Designing a minibinder against a Methylobacterium DUF3467 protein

The starting design is an 82-residue minibinder that lays its first helix across a DUF3467 domain-containing protein from Methylobacterium and pairs a strand with one of the target's strands. All structures and binding effects described here are computed by a prediction model, and none is measured in a laboratory.

Target sequence: MPDTPEAGAPPQVDGGIEAPVVYFESVSAFGVGAGIGRMTLEMEVYEPTTPGAPSRTRRRLVAHLRGPLPAFEALRSAVNQMEAMLTPPAGERPN

Starting design: SREELQKLRMDIFFAQVDYEKLVEELIKEGELEEGEVETDFWFAEGDLEKMREALELMKEVKDRFGIESPVDELLEALKKFQ

Backbone model:
């Protein structure tokens, strides 16, 4: 009966319901130092104005990402895979 | 364009990641002393001159050790936005 996981099996994942959803539109700042990658993420928000006046916008920081360099390499890989899935050749089905 | 600049900024970030790893390796191998080259860079929006200066410093290390890197291409691409 194969009920023993292989050595090196990844840990179980939790927090799927508790983790916040972060919406963002761009990267406002970034850097690397002391083996830590850092990014700030932002979105455009519309400020309240008097009724009938045009909306004003400003940029809001929505997240600070920080982690060791391998974490950002994993992020790079995931983004590359996502981009490949979203950009099918003209007139051909993806997959 | 705005999208081109954002892509370029991300390409620069990952070149910086690769550069930090290279410097750490060179220090471990005794080819560099800790602190001998700058590795800590932070770029806000509009820091085009800082990005250029950081790329030039990374290029100096690449040239010194004969290491391939996209830094030359990134420097050329950055000129479009200055």
């Amino acid at each position: 009966m194969p009920d023993t996981p292989e050595a090196g099996a990844p840990p179980q994942v939790d927090g799927g319901i508790e983790a916040p959803v972060v919406y963002f539109e761009s990267v406002s700042a970034f850097g690397v130092g002391a083996g830590i990658g850092r990014m700030t993420l932002e979105m455009e928000v519309y400020e309240p104005t008097t009724p009938g006046a045009p909306s004003r916008t400003r940029r809001r920081l929505v997240a600070h990402l920080r982690g060791p360099l391998p974490a950002f390499e994993a992020l790079r890989s995931a983004v590359n895979q996502m981009e490949a899935m979203l950009t099918p050749p003209a007139g051909e089905r993806p997959n | 364009s705005r999208e081109e600049l954002q892509k370029l900024r991300m390409d620069i970030f990952f070149a910086q990641v690769d550069y930090e790893k290279l410097v750490e390796e060179l220090i471990k191998e005794g080819e560099l002393e800790e602190g001998e080259v700058e590795t800590d860079f932070w770029f806000a929006e509009g820091d085009l001159e800082k990005m250029r200066e950081a790329l030039e410093l990374m290029k100096e290390v690449k040239d010194r050790f004969g290491i391939e890197s996209p830094v030359d291409e990134l420097l050329e691409a950055l000129k479009k936005f200055q």

The binder's first helix runs from the target's V27 and F30, past V32 and M39, to the helical residues L69, F72, E73 and R76. Alongside it, binder residues F41, F43 and E45 form backbone hydrogen bonds with the target's V32, F30 and S28. Each candidate makes one substitution in the current lead, initially the starting design, and is compared with that lead.

1. What does W42->Y do on the binder's strand, where tryptophan lies over the target's A29, F30, G31, R38 and T40? The substitution is predicted to be harmless, but brings no gain and is not kept. Tyrosine packs only against R38, which suggests that the wider coverage of tryptophan is dispensable.

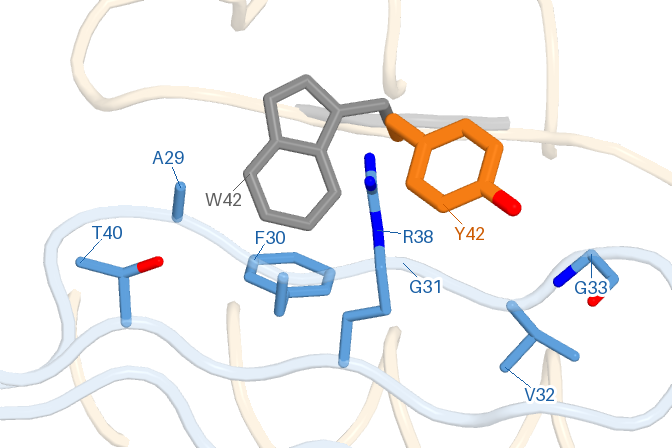
W42->Y near target residues A29 to G33, R38 and T40, with the old side chain gray, the new one orange and the target blue. The close-ups each come from a single predicted structure, whose polar contacts are dashed; the text counts only contacts that most of the models share.

2. The binder's E20, in the first helix, touches the target's V32, G35 and L69 and hydrogen-bonds to the G35 backbone. How does E20->K fare? Predicted affinity is lower. Lysine still reaches V32 and L69 but loses the hydrogen bond, probably because it cannot accept one from a backbone NH as glutamate can.

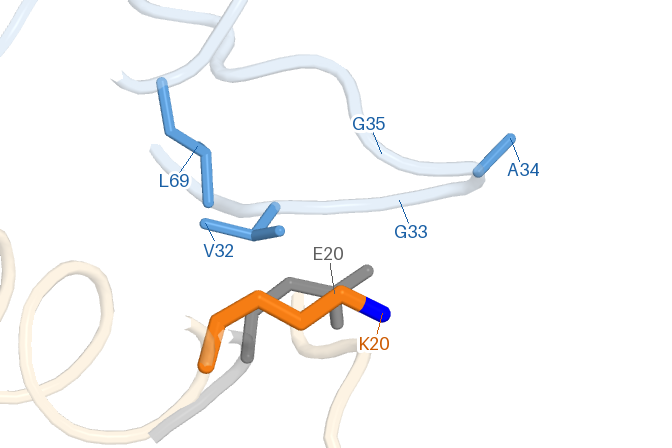
E20->K beside target residues V32 to G35 and L69.

3. What follows from F41->L, at a binder strand position that pairs with the target's V32 backbone? The modelled interaction gets weaker. The pairing survives, so the cause is unclear. Small losses elsewhere, including binder W42 against target T40, hint that the ring helps position its neighbors.

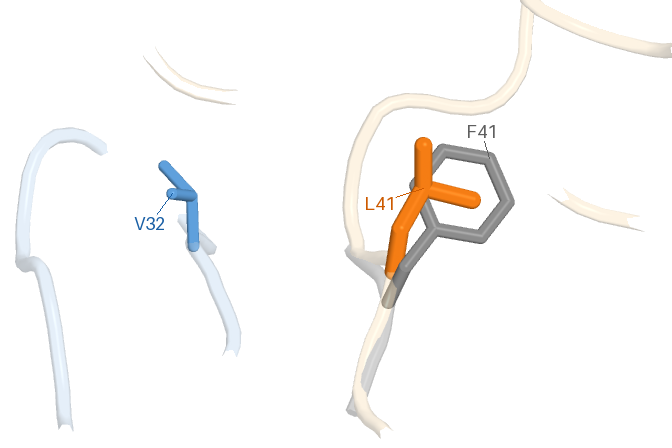
F41->L next to the target's V32.

4. In the binder's first helix, Q16 rests against the target's G31 and V32 and hydrogen-bonds to the V32 backbone. What is the effect of Q16->L? The calculation favors it, and it becomes the current lead. Leucine gives up the hydrogen bond but packs against V32, as binder F41 now does, while binder E20 gains a bond to the target's A34 backbone. A nonpolar side chain seems to suit the valine's surroundings.

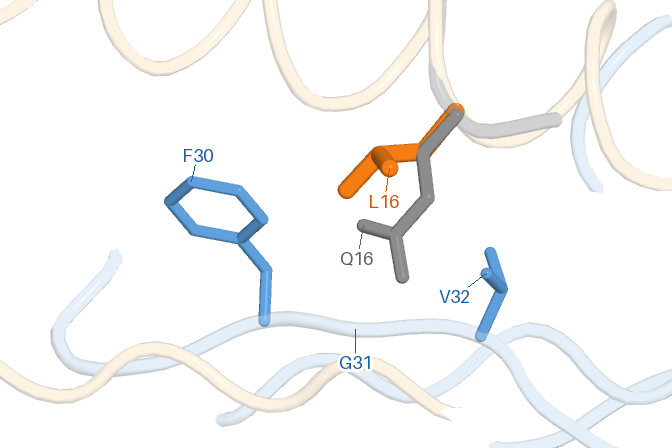
Q16->L with the target's F30, G31 and V32.

5. How does F13->T perform, replacing a ring on the binder's first helix that meets the target's F30, M39 and F72? Predicted affinity is much lower. Threonine reaches only F30, and binder E20 loses its bonds to the target's A34 and G35. The small side chain likely leaves a hydrophobic space unfilled.

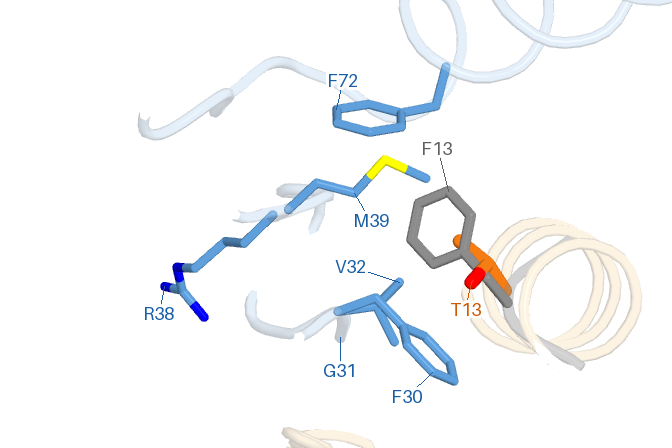
F13->T among the target's F30 to V32, R38, M39 and F72.

6. Next along the binder's helix, F14 lies against the target's F72 and R76. What comes of F14->W? The score is about level, and phenylalanine stays. Tryptophan keeps both partners, so either aromatic side chain appears adequate here.

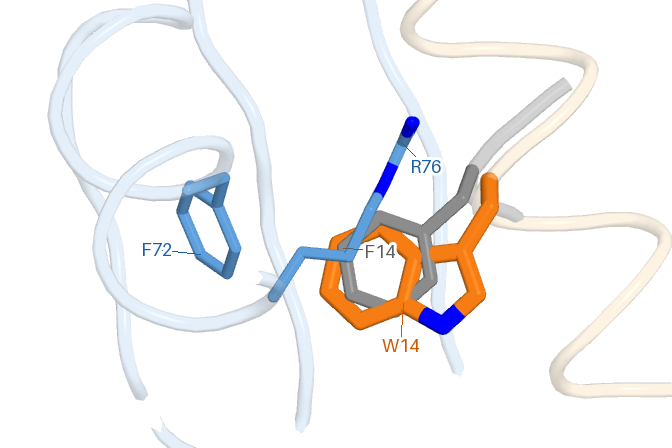
F14->W facing the target's F72 and R76.

7. The binder's loop residue D40 only grazes the target's V32, G33 and A34. What does D40->G change? It is predicted to be harmful. Glycine still brushes V32 and G33, but binder F41 no longer packs against V32. Such light contacts explain little, though glycine may loosen the loop leading into the strand.

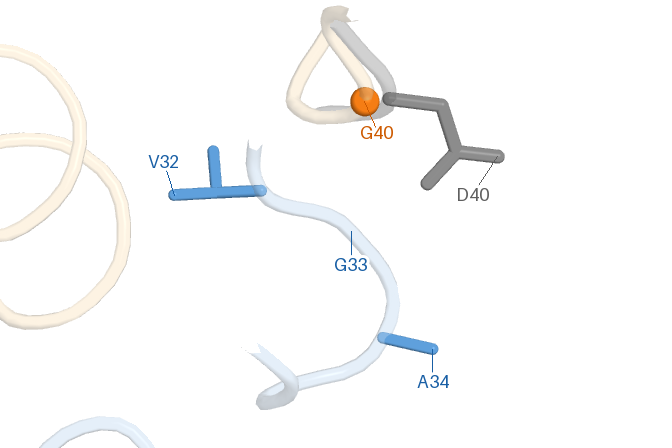
D40->G near the target's V32, G33 and A34.

8. What happens with L16->E, where the binder's leucine sits against the target's V32? The candidate is far inferior by the score. Glutamate touches G31 and V32 and restores the backbone hydrogen bond that glutamine made. The likely cost is burying a charge beside a nonpolar residue, which that bond does not repay.

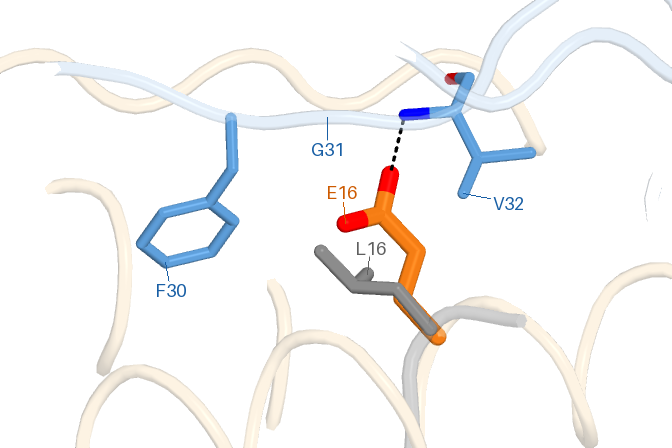
L16->E with the target's F30, G31 and V32.

9. How does F13->Y compare, adding a hydroxyl to the binder ring that contacts the target's F30, M39 and F72? The modelled interaction gets much weaker. Tyrosine keeps those partners, adds G31 and V32, and hydrogen-bonds to the G31 and R38 backbones. The contacts do not explain the drop; perhaps the hydroxyl is costly to bury or crowds the site.

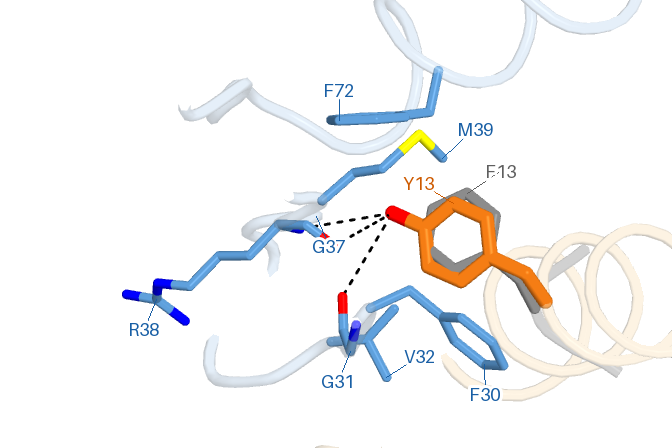
F13->Y among the target's F30 to V32, G37 to M39 and F72.

10. And F13->V, which puts a small nonpolar side chain in place of the binder ring touching the target's F30, M39 and F72? The calculation strongly disfavors it. Like threonine, valine reaches only F30, and binder E20 again loses its backbone partners. Being nonpolar is apparently not enough.

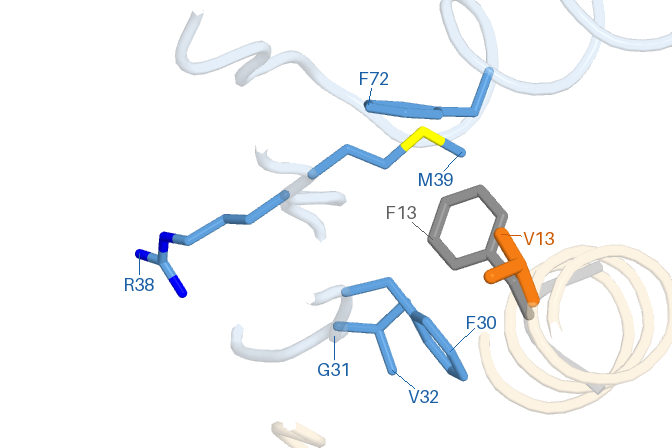
F13->V among the target's F30 to V32, R38, M39 and F72.

11. Late in the binder's first helix, K21 touches the target's L69 and forms a salt bridge with its E73. What results from K21->N? Predicted affinity is essentially unchanged, and lysine is retained. Asparagine hydrogen-bonds to E73 instead, suggesting that a neutral polar partner serves about as well as a charged one.

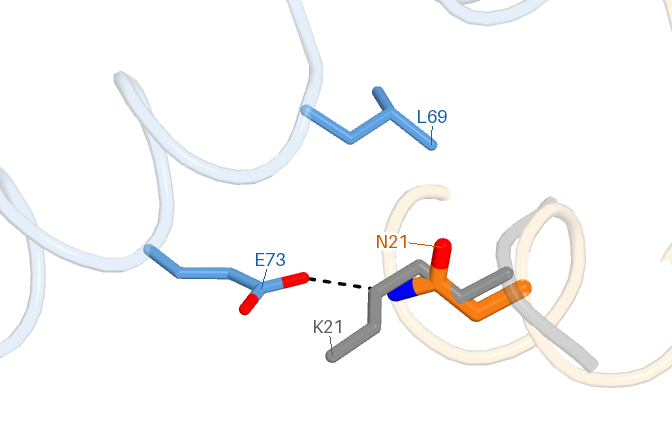
K21->N beside the target's L69 and E73.

12. What about F13->I, a branched hydrocarbon where the binder's phenylalanine meets the target's F30, M39 and F72? It is predicted to be very harmful. Isoleucine reaches F30 and M39 but misses F72, and binder E20 loses its bonds to the target's loop. Taken together, the variants suggest that this site needs both the reach and the unadorned ring of phenylalanine.

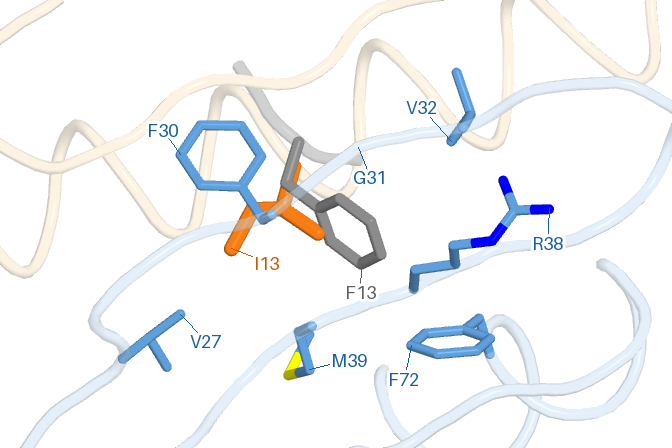
F13->I among the target's V27, F30 to V32, R38, M39 and F72.

13. The binder's V17, also in the first helix, contacts the target's L69. What does V17->I bring? The modelled interaction stays much the same, so valine remains. Isoleucine additionally reaches the target's V32, but the extra carbon appears to be merely tolerated.

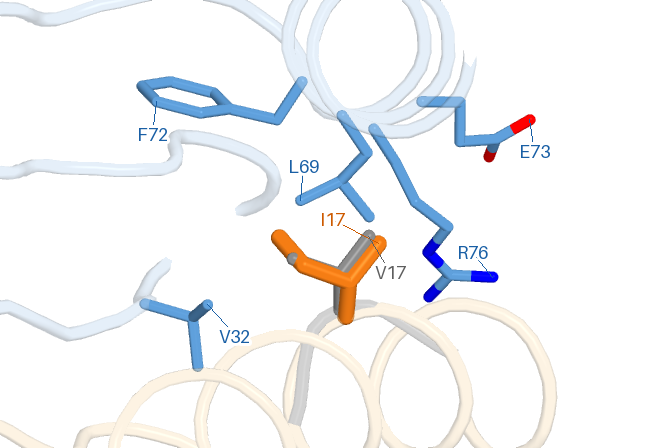
V17->I with the target's V32, L69, F72, E73 and R76.

14. In the current lead, binder E20 touches the target's V32, G33 and L69 and hydrogen-bonds to the A34 and G35 backbones. How does E20->P turn out? Predicted affinity is far lower. Proline keeps only L69. Like lysine, it cannot make glutamate's bonds to the loop, and it may also distort the binder's helix.

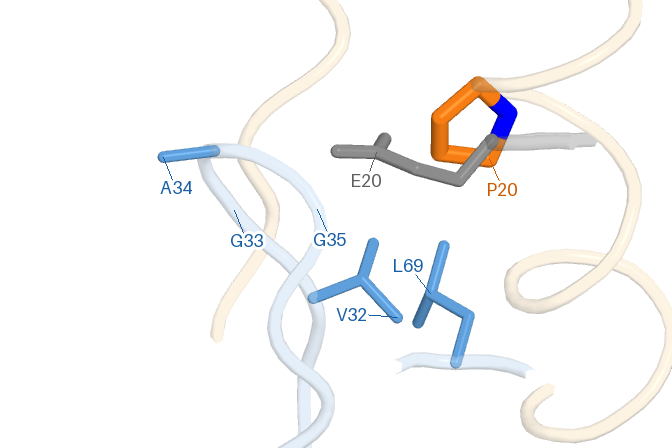
E20->P beside target residues V32 to G35 and L69.

15. Earlier in the binder's first helix, R9 lies against the target's F30 and hydrogen-bonds to the V27 and S28 backbones. What is the result of R9->M? The modelled interaction gets stronger, and this candidate becomes the current lead. Methionine packs against V27 and F30, a nonpolar patch that plausibly suits it better than a charged group. Binder R2 also gains a hydrogen bond to target S26 and a salt bridge with target E42, which may contribute.

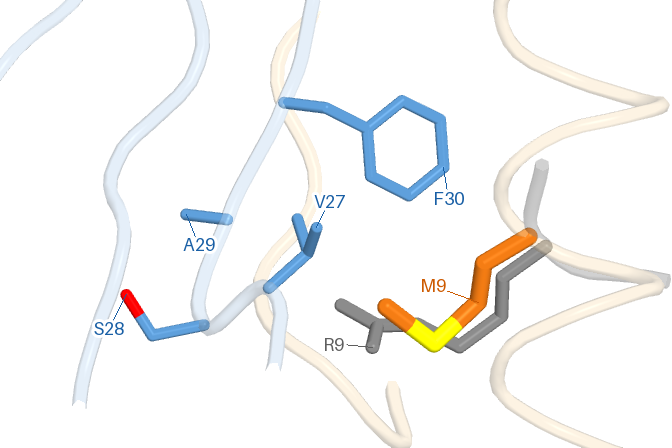
R9->M alongside target residues V27 to F30.

16. What does Q6->L do one helical turn away, where the binder's glutamine contacts the target's S26 and V27 and hydrogen-bonds to the V27 backbone? The candidate is markedly inferior by the score. Leucine hardly reaches either residue, and binder M9 loses its contact with V27. Glutamine's hydrogen bond probably anchors this end of the helix.

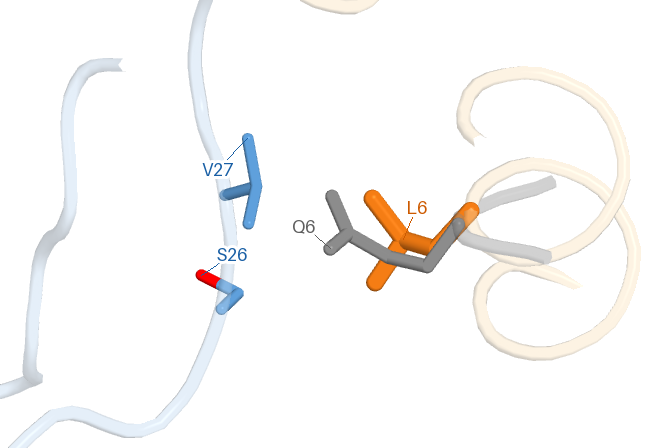
Q6->L next to the target's S26 and V27.

17. The binder's D18, in the first helix, forms a salt bridge with the target's R76. How does the charge reversal D18->K fare? The calculation is indifferent, and aspartate is kept. Lysine makes no lasting contact with the target, so the bridge seems to contribute little, perhaps because it is exposed to water.

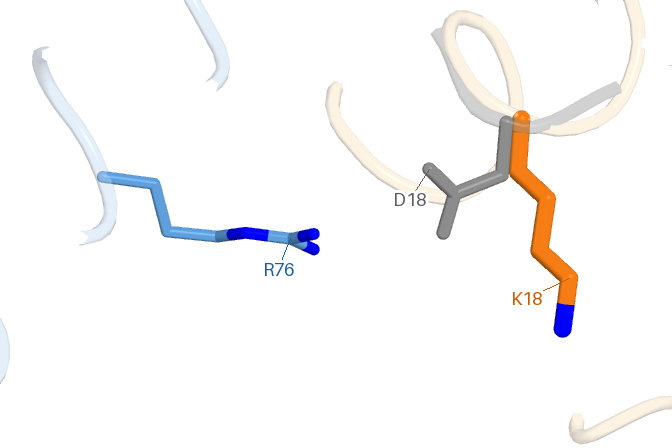
D18->K near the target's R76.

The best design overall is candidate 15, carrying Q16->L and R9->M. It is far superior to the starting design by the score, and its interface is predicted with confidence.

Final design: SREELQKLMMDIFFALVDYEKLVEELIKEGELEEGEVETDFWFAEGDLEKMREALELMKEVKDRFGIESPVDELLEALKKFQ

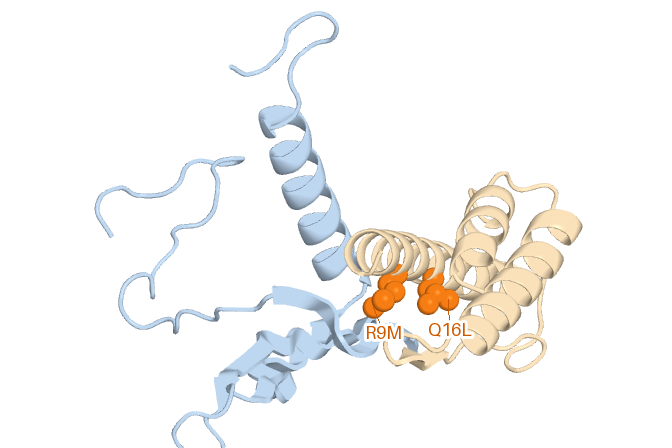
The final complex, with the target pale blue, the binder pale orange and the side chains that differ from the start as orange spheres.

For this target, the predictions favor a nonpolar helix face beside a paired strand. Binder position 13 needs phenylalanine, reaching the target's F30, M39 and F72; smaller side chains and tyrosine are all strongly disfavored. Methionine at binder position 9 suits the target's V27 and F30, and leucine at 16 suits its V32, where glutamate is to be avoided.

The calculation also favors polar anchors on either side of this patch: binder Q6 bonded to the target's V27 backbone, and binder E20 bonded to its A34 and G35 loop. Leucine at 6 and lysine or proline at 20 lower predicted affinity, as do glycine at binder position 40 and leucine in place of F41. Binder positions 14, 17, 18, 21 and 42 each tolerate the one alternative tried. Extra contacts alone do not ensure higher predicted affinity: the models favor side chains that match the size and polarity of the surface they cover.